# Designing a minibinder against xanthine dehydrogenase

The target is xanthine dehydrogenase from Actinomycetota, possibly a single domain of it.

Target sequence: MTSDGTARDPTERTAAAWPTLGRRQPSDTGGPVSDSPSNDAIDPATDPACAVAHGDAPDPRVEDRELVAVYGTEVASYLLAWGRELGFRTVLVEPDPARVTLAHRAAADLITDDPRSLAVEAHTDVVVTDHHRDDLGPVMAPLVTGTPRWIGIMGSPRHAGPHGPALRAEGVDADLIATVQRPIGLDIGSKTPAEIALSTLAGLVADRAGRSGGFPSPSPEQATAASG

Starting binder sequence: DELRERYSRYSYEELVYLLAAQAAGPGDPEREQAYRDRFAEFSYDELVEMGAAEARAIGDPEQREALLREAEEIIERYRRERRR

Predicted starting complex, target first:
């Protein structure tokens, strides 16, 4: 494999202390959605999520997270930049070096032109940001067969996506093809690249937490908190 | 290679300023500062390669030379501001 990029052997990646110093600790995305008992002790200073938001408790490290954006689109630049702030280790896969911008380089911990060079892991989320590329099958196949935590592809919910036939042509099992999520992102009416990235990342955070995403209903105990 | 040599003539601080200006685009000083903060987290060799790689990816030689001229203008602006 000859890569014109500066990609390193991905098997040398670790979750810790990469040379991209200044990675910000994300806000606690695994913080509890409150269904706590109501009483007078439920003030902002004692609520764990509130304590983190106010800087009153250490920001807990999230579990290892990796985000792979596939193709160097404007959506990918937002996914990588905001994913980094959310504690994801960020990777860009883009076979065409002319599509890699400085915004991508600022946000990605690793950039590669070859998806086969990645060690896709069980904590990896993969977001395919362009379904119009001629190399969709060859690029997606190693990512799908690496069995990531989650893989999705952008596209209209009104039509079957092109990834099914493309992956079949690569010999990928139907069961693995069926794991590819489409459409993706929370249903927020997203229209701009930034909004699309926002809906996708919020969806991934919710999915990792086992939640559907959306404003939760108050608990019955919160509705009666003044009685304590 | 020749593009890496060209970018290696800039100092670390000049590369941070240059790449941030190019990434942010015109007219947004807060965005440009955010990029300066981010690019300051990379090593000198990484910043040199970032500049060279962007120029290398441009296929049209005239467009590539225009990017290189823009880079020189941005660096000259930085140098003038530092001399005050």
């Amino acid at each position: 494999m000859t890569s014109d990029g500066t990609a390193r052997d991905p098997t040398e990646r670790t979750a810790a202390a990469w040379p991209t110093l200044g990675r910000r600790q994300p806000s606690d995305t695994g913080g509890p959605v409150s269904d706590s008992p109501s009483n007078d002790a439920i003030d902002p200073a004692t609520d764990p999520a509130c304590a983190v938001a106010h800087g009153d408790a250490p920001d807990p490290r999230v579990e290892d997270r990796e985000l792979v954006a596939v193709y160097g689109t404007e959506v990918a630049s937002y996914l990588l930049a905001w994913g980094r702030e959310l504690g994801f280790r960020t990777v860009l896969v883009e076979p065409d070096p002319a599509r890699v911008t400085l915004a991508h380089r600022a946000a990605a911990d690793l950039i590669t032109d070859d998806p086969r060079s990645l060690a896709v892991e069980a904590h990896t989320d993969v977001v395919v940001t362009d379904h119009h590329r001629d190399d969709l099958g060859p690029v997606m196949a190693p990512l799908v067969t690496g069995t990531p935590r989650w893989i999705g592809i952008m596209g209209s919910p009104r039509h079957a996506g092109p990834h099914g036939p493309a992956l079949r042509a690569e010999g990928v099992d139907a069961d693995l093809i069926a794991t590819v999520q489409r459409p993706i992102g929370l249903d927020i009416g997203s229209k701009t690249p930034a909004e699309i990235a926002l809906s996708t990342l919020a969806g991934l955070v919710a999915d990792r937490a086992g939640r559907s995403g959306g404003f939760p209903s108050p608990s019955p105990e919160q509705a009666t908190a003044a009685s304590g | 290679d020749e593009l890496r040599e060209r970018y290696s003539r800039y100092s670390y601080e000049e590369l941070v300023y240059l790449l941030a200006a190019q990434a942010a685009g015109p007219g947004d000083p807060e965005r440009e500062q955010a990029y300066r903060d981010r690019f300051a987290e990379f090593s000198y060799d990484e910043l040199v390669e970032m500049g060279a790689a962007e120029a290398r990816a441009i296929g049209d030689p005239e467009q590539r030379e225009a990017l290189l001229r823009e880079a020189e203008e941005i660096i000259e602006r930085y140098r003038r501001e530092r001399r005050r």

Every structure and binding outcome here is computed rather than measured.

## Mutant 1

Changing binder leucine 19 to isoleucine, tyrosine 35 to aspartate, glutamate 41 to aspartate and glutamate 54 to asparagine is predicted to be highly unfavorable. The template, meaning the best design so far, remains the starting binder.

In it, Leu19 and Glu54 lie against target Leu102, and Tyr35 against target Ala106. The mutant has no reliable pose. Aspartate may suit that nonpolar surface poorly, but the changes cannot be separated.

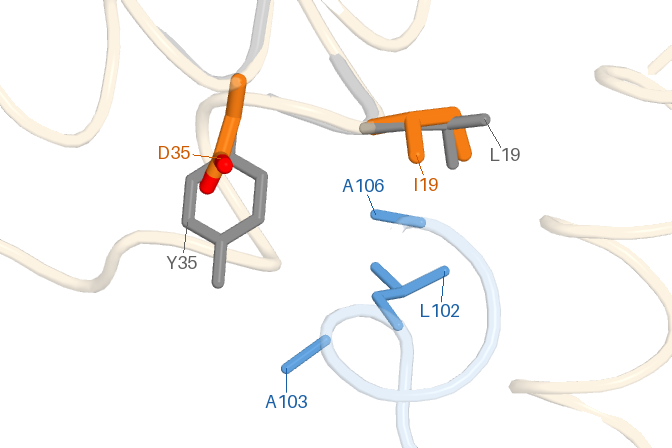
Tyrosine 35 to aspartate and leucine 19 to isoleucine, overlaid on the template pose (old side chains gray, new orange), with target Leu102, Ala103 and Ala106 in blue. Dashes in these pictures mark polar contacts in a single prediction; a bond that most other predictions lack is treated as absent in the text.

## Mutant 2

With arginine 38 to glutamine, glutamate 41 to glutamine, glutamate 49 to threonine and alanine 57 to valine, the binder is predicted to bind much more loosely.

Template Arg38 hydrogen-bonds to the backbone of target Ala106, and Ala57 rests on target Ala98. Glutamine may fall short, or valine may crowd the contact, although no dependable pose shows either.

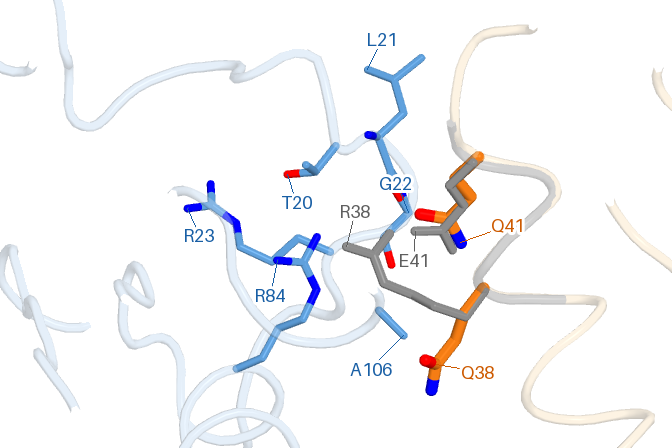
Arginine 38 and glutamate 41 to glutamine, overlaid on the template pose near target Arg84 and Ala106.

## Mutant 3

Leucine 19 to tyrosine, arginine 38 to glutamine, glutamate 41 to glutamine and methionine 50 to glycine are assessed together. Predicted binding is far worse than the template's.

The binder's placement becomes uncertain. Glycine removes the side chain that leans on target Arg105 and tends to destabilize helices, a plausible cost on top of losing Arg38.

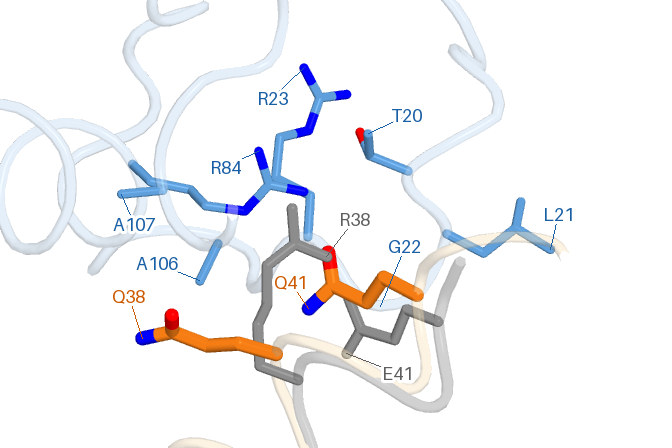
Arginine 38 and glutamate 41 to glutamine, overlaid on the template pose near target Arg84, Ala106 and Ala107.

## Mutant 4

Introduced into the template, arginine 38 to methionine and glutamate 41 to histidine produce a large predicted loss in binding.

No convincing pose emerges. Methionine relieves the like-charge pairing of binder Arg38 with target Arg84 but cannot donate its hydrogen bond. That bond may matter more, though Glu41, which only grazes the target, changes too.

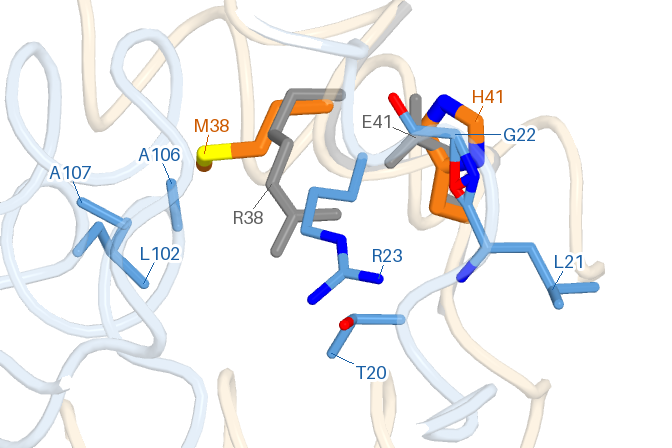
Arginine 38 to methionine and glutamate 41 to histidine, overlaid on the template pose near target Arg23 and Ala106.

## Mutant 5

Changing glutamate 41 to glutamine, methionine 50 to tryptophan and glutamate 54 to phenylalanine is strongly unfavorable for predicted binding.

Met50 and Glu54, a turn apart on the binder's fourth helix, meet target Arg105 and Leu102 respectively. Adding large rings at both may overfill the space, but the pose is too uncertain to tell.

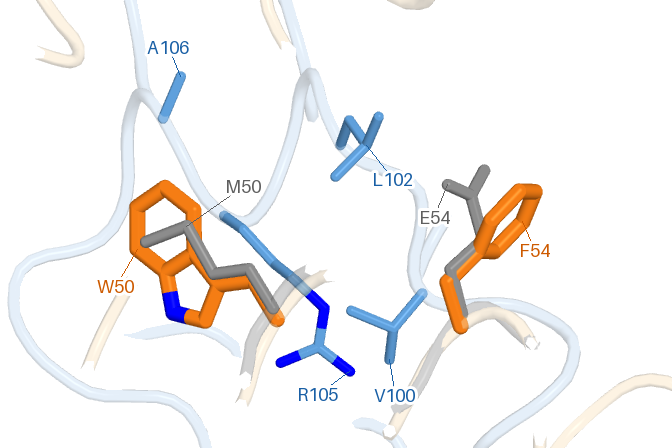
Methionine 50 to tryptophan and glutamate 54 to phenylalanine, overlaid on the template pose near target Leu102 and Arg105.

## Mutant 6

Once tyrosine 35 to phenylalanine, phenylalanine 39 to tyrosine and glutamate 41 to arginine are made, modelled binding is far weaker.

Both template rings contact target Ala106, and the mutant cannot be placed reliably. A hydroxyl at 39 may be costly to bury. Every mutant so far also alters binder Glu41, which confounds them all.

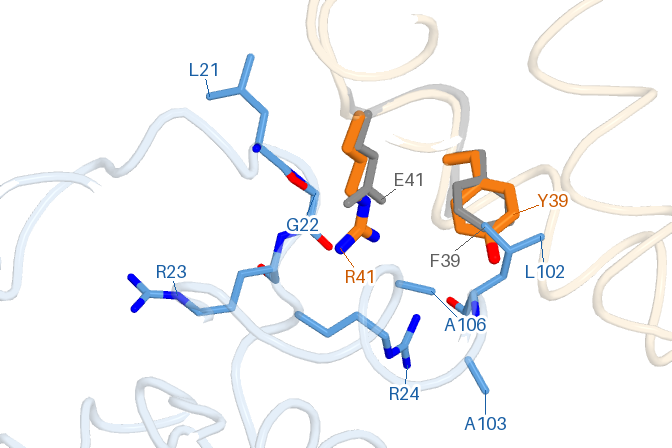
Glutamate 41 to arginine and phenylalanine 39 to tyrosine, overlaid on the template pose near target Arg23, Leu102 and Ala106.

## Mutant 7

Leucine 19 to tyrosine, alanine 53 to glutamate and glutamate 54 to histidine are compared as a set with the template. Predicted binding is better, and this mutant becomes the template.

The binder adopts a different pose, with Tyr19 keeping the contact with target Leu102. Where Ala53 only brushed target Arg105, Glu53 forms a salt bridge. His54 lies against target Thr101 and Leu102 and hydrogen-bonds to the backbone of Val100. Histidine's flat, polar ring seems suited to this loop edge, though no change is tested alone.

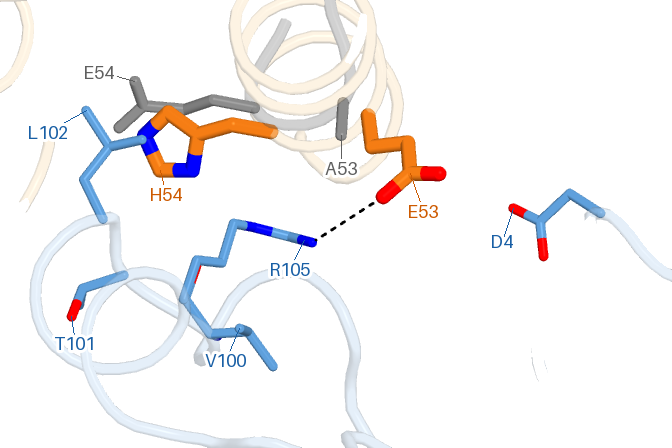
Glutamate 54 to histidine and alanine 53 to glutamate, with target Val100, Thr101, Leu102 and Arg105.

## Mutant 8

In the new template, aspartate 28 to asparagine and tyrosine 35 to leucine produce a predicted gain in binding. Both are carried forward.

Asn28, in a binder loop, now skims target Tyr78. Tyr35 lay against target Ala103 and Ala106, whereas Leu35 hardly reaches Ala106. The pose shifts, and binder Arg31 gains a hydrogen bond to target Ser77, so the benefit may be indirect.

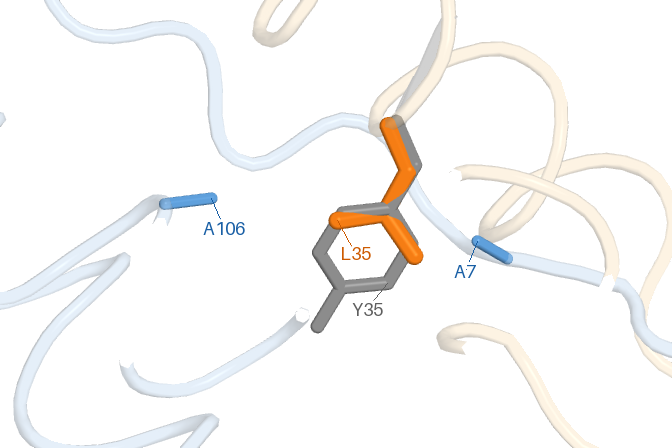
Tyrosine 35 to leucine near target Ala106, with the old binder overlaid on the new pose.

## Mutant 9

Changing phenylalanine 42 to leucine and arginine 77 to histidine is computed to be very unfavorable.

The pose moves, and binder Leu42 loses the loop contact that Phe42 made with target Ala106. Binder position 77 makes no lasting contact in either form, so the missing ring is the more visible suspect.

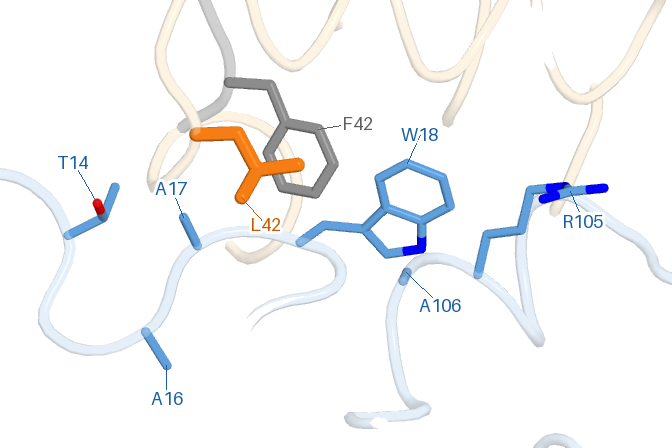
Phenylalanine 42 to leucine, with target Trp18, Arg105 and Ala106.

## Mutant 10

With glycine 25 to asparagine, leucine 35 to methionine and histidine 54 to tyrosine, the binder is expected to hold the target far more loosely.

No trustworthy pose results. Of the original residues, only His54 makes substantial contact, and the longer tyrosine may be unable to reproduce its bond to the target Val100 backbone.

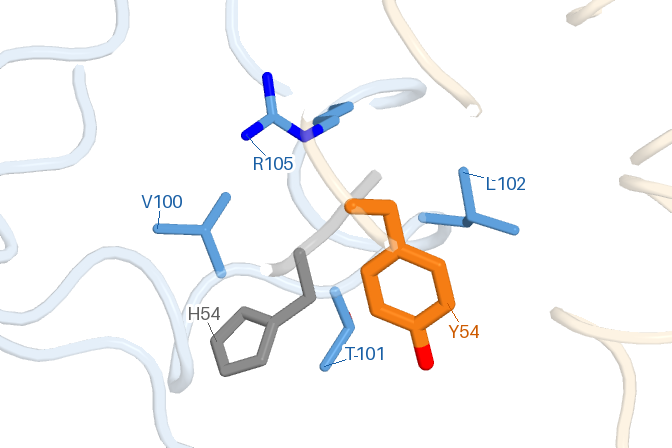
Histidine 54 to tyrosine, with target Val100, Thr101, Leu102 and Arg105.

## Mutant 11

Proline 26 to glutamine and glutamate 32 to isoleucine are evaluated against the template. Predicted binding is much worse.

The pose becomes unreliable, although neither template residue steadily touches the target. The contacts do not explain this result.

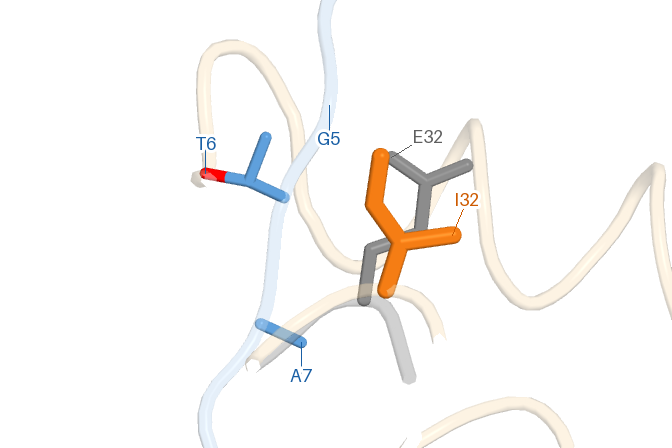
Glutamate 32 to isoleucine, overlaid on the template pose near target Gly5, Thr6 and Ala7.

## Mutant 12

Together, arginine 31 to tyrosine, leucine 35 to isoleucine, arginine 38 to tyrosine and glutamate 41 to arginine cause a steep loss in predicted binding.

Template Arg31 forms a salt bridge with target Glu74, hydrogen-bonds to Ser77 and Tyr78, and lies against Tyr78. Removing it along with Arg38 may explain why no secure pose is found.

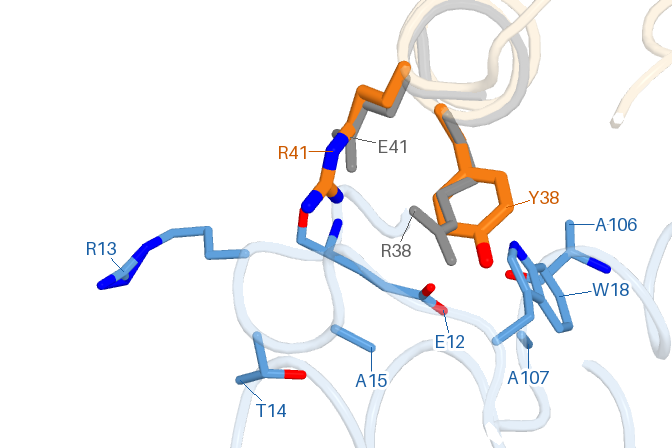
Arginine 38 to tyrosine and glutamate 41 to arginine, overlaid on the template pose near target Trp18 and Ala106.

## Mutant 13

Changing alanine 24 to serine and alanine 34 to tyrosine is predicted to be markedly unfavorable.

Neither binder alanine makes steady contact. Tyr34 just reaches target Ala81 and Glu85, while the pose shifts and binder Arg31 loses its bond to target Ser77. The ring may displace the binder for little return.

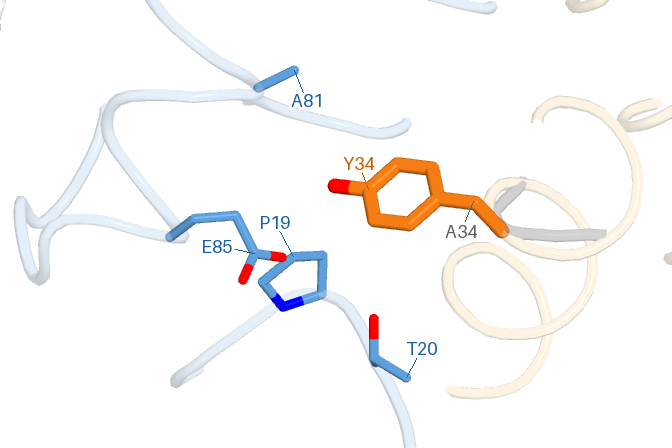
Alanine 34 to tyrosine near target Ala81 and Glu85, with the old binder overlaid on the new pose.

## Mutant 14

Once proline 29 to tryptophan and alanine 34 to arginine are introduced, the binder is predicted to bind more loosely.

The pose shifts, but neither position, both on the binder's third helix, engages the target before or after. The contacts offer no explanation.

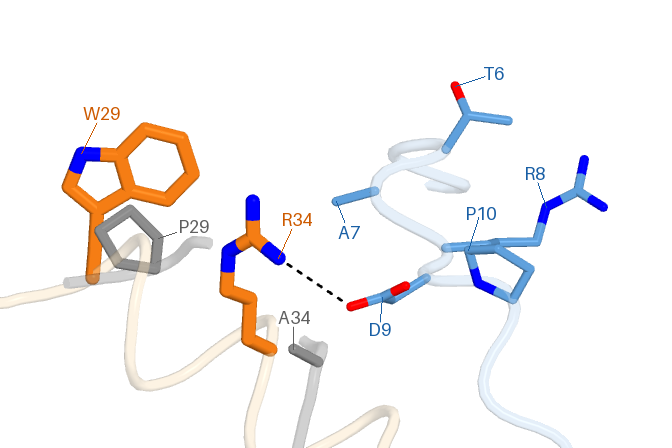
Alanine 34 to arginine and proline 29 to tryptophan, with target residues Thr6 to Pro10.

## Mutant 15

Glutamate 30 to glutamine, arginine 31 to serine, glutamate 32 to leucine and phenylalanine 42 to leucine are assessed together. Predicted binding is roughly equivalent, and the template stays.

Ser31 loses the contacts of Arg31, and binder Ala23, Phe39 and Ile50's neighbors aside, the shifted pose also separates binder Met50 from target Leu102, Phe39 from Leu102 and Ala23 from Ala103. In exchange, binder Asn28 meets target Ala103, Pro29 meets Tyr78 and Ala81, Gln30 meets Ala81, and Leu42 meets Trp18. New packing apparently offsets the losses, so neither Arg31 nor Phe42 is indispensable in every pose.

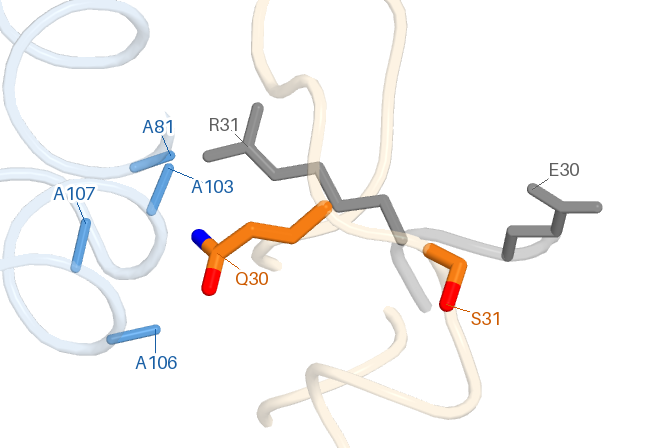
Arginine 31 to serine and glutamate 30 to glutamine near target Ala81 and Ala103, with the old binder overlaid on the new pose.

## Mutant 16

Introduced into the template, tyrosine 12 to histidine, tyrosine 17 to glutamate, glutamate 30 to glycine and methionine 50 to isoleucine produce a predicted gain in binding. This mutant becomes the template.

The pose shifts, and binder Ile50 keeps the contact with target Arg105 but gives up the one Met50 made with Leu102. The other changed positions make no steady contact, so the source of the gain is unclear.

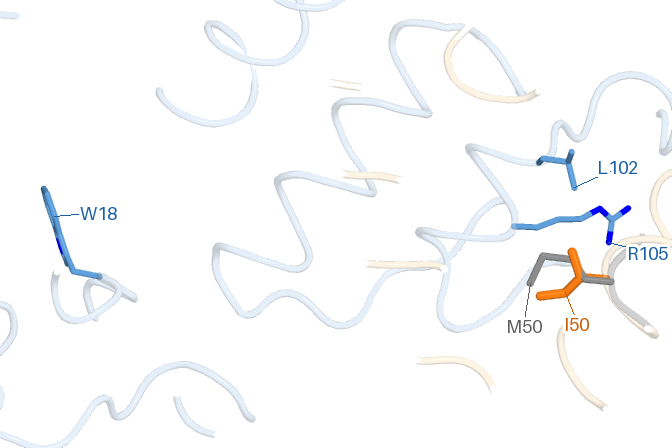
Methionine 50 to isoleucine, with target Trp18, Leu102 and Arg105.

## Mutant 17

Changing tyrosine 19 to asparagine, alanine 23 to valine, isoleucine 50 to valine and histidine 54 to glutamate is highly unfavorable for predicted binding.

No credible pose remains. Template Tyr19, Ala23 and His54 all touch target Leu102, and Ile50 touches Arg105. Reshaping them together probably disrupts that packing, and glutamate normally cannot donate a hydrogen bond to the target backbone.

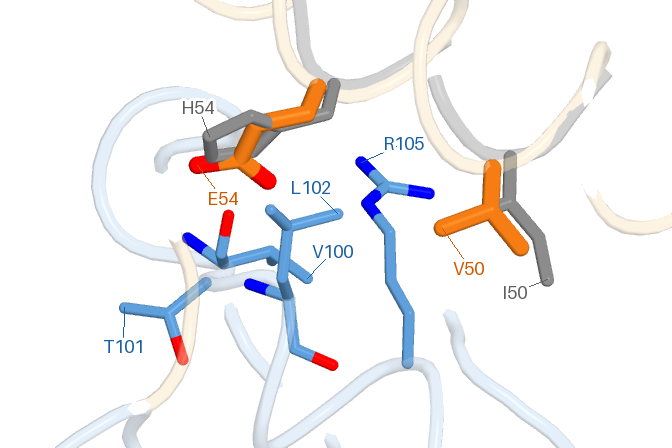
Histidine 54 to glutamate and isoleucine 50 to valine, overlaid on the template pose near target Val100, Leu102 and Arg105.

## What the target wants from a binder

The best design is mutant 16, which includes the changes of mutants 7 and 8. It has a confidently modelled interface and is predicted to bind far better than the starting binder.

Final binder sequence: DELRERYSRYSHEELVELYAAQAAGPGNPGREQALRDRFAEFSYDELVEIGAEHARAIGDPEQREALLREAEEIIERYRRERRR

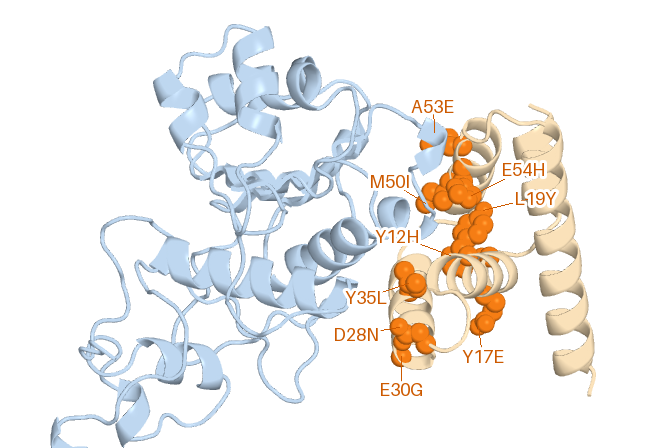
The final complex, with the target pale blue, the binder pale orange and side chains that differ from the start as orange spheres.

The predictions favor close packing around target Leu102, supplied by binder Tyr19, Gln22, Ala23, Phe39 and His54. Aromatic rings at binder positions 39 and 42 cover target Ala106, an aliphatic side chain at 50 lies against target Arg105, and the small binder Ala57 rests on target Pro97.

They also favor polar anchors around this patch. Binder His54 and Arg38 bond to the backbones of target Val100 and Ala106 respectively, while binder Arg31 engages target Glu74, Ser77 and Tyr78. Binder Glu53 is retained, although its salt bridge is not among the final design's main contacts.

The predictions argue against replacing Arg38 or His54, putting glycine or tryptophan at binder position 50, and adding bulk at 34. Losing Arg31 or Phe42 is tolerated only alongside new packing elsewhere. Because every mutant combines changes, these preferences are inferences rather than rules for single residues.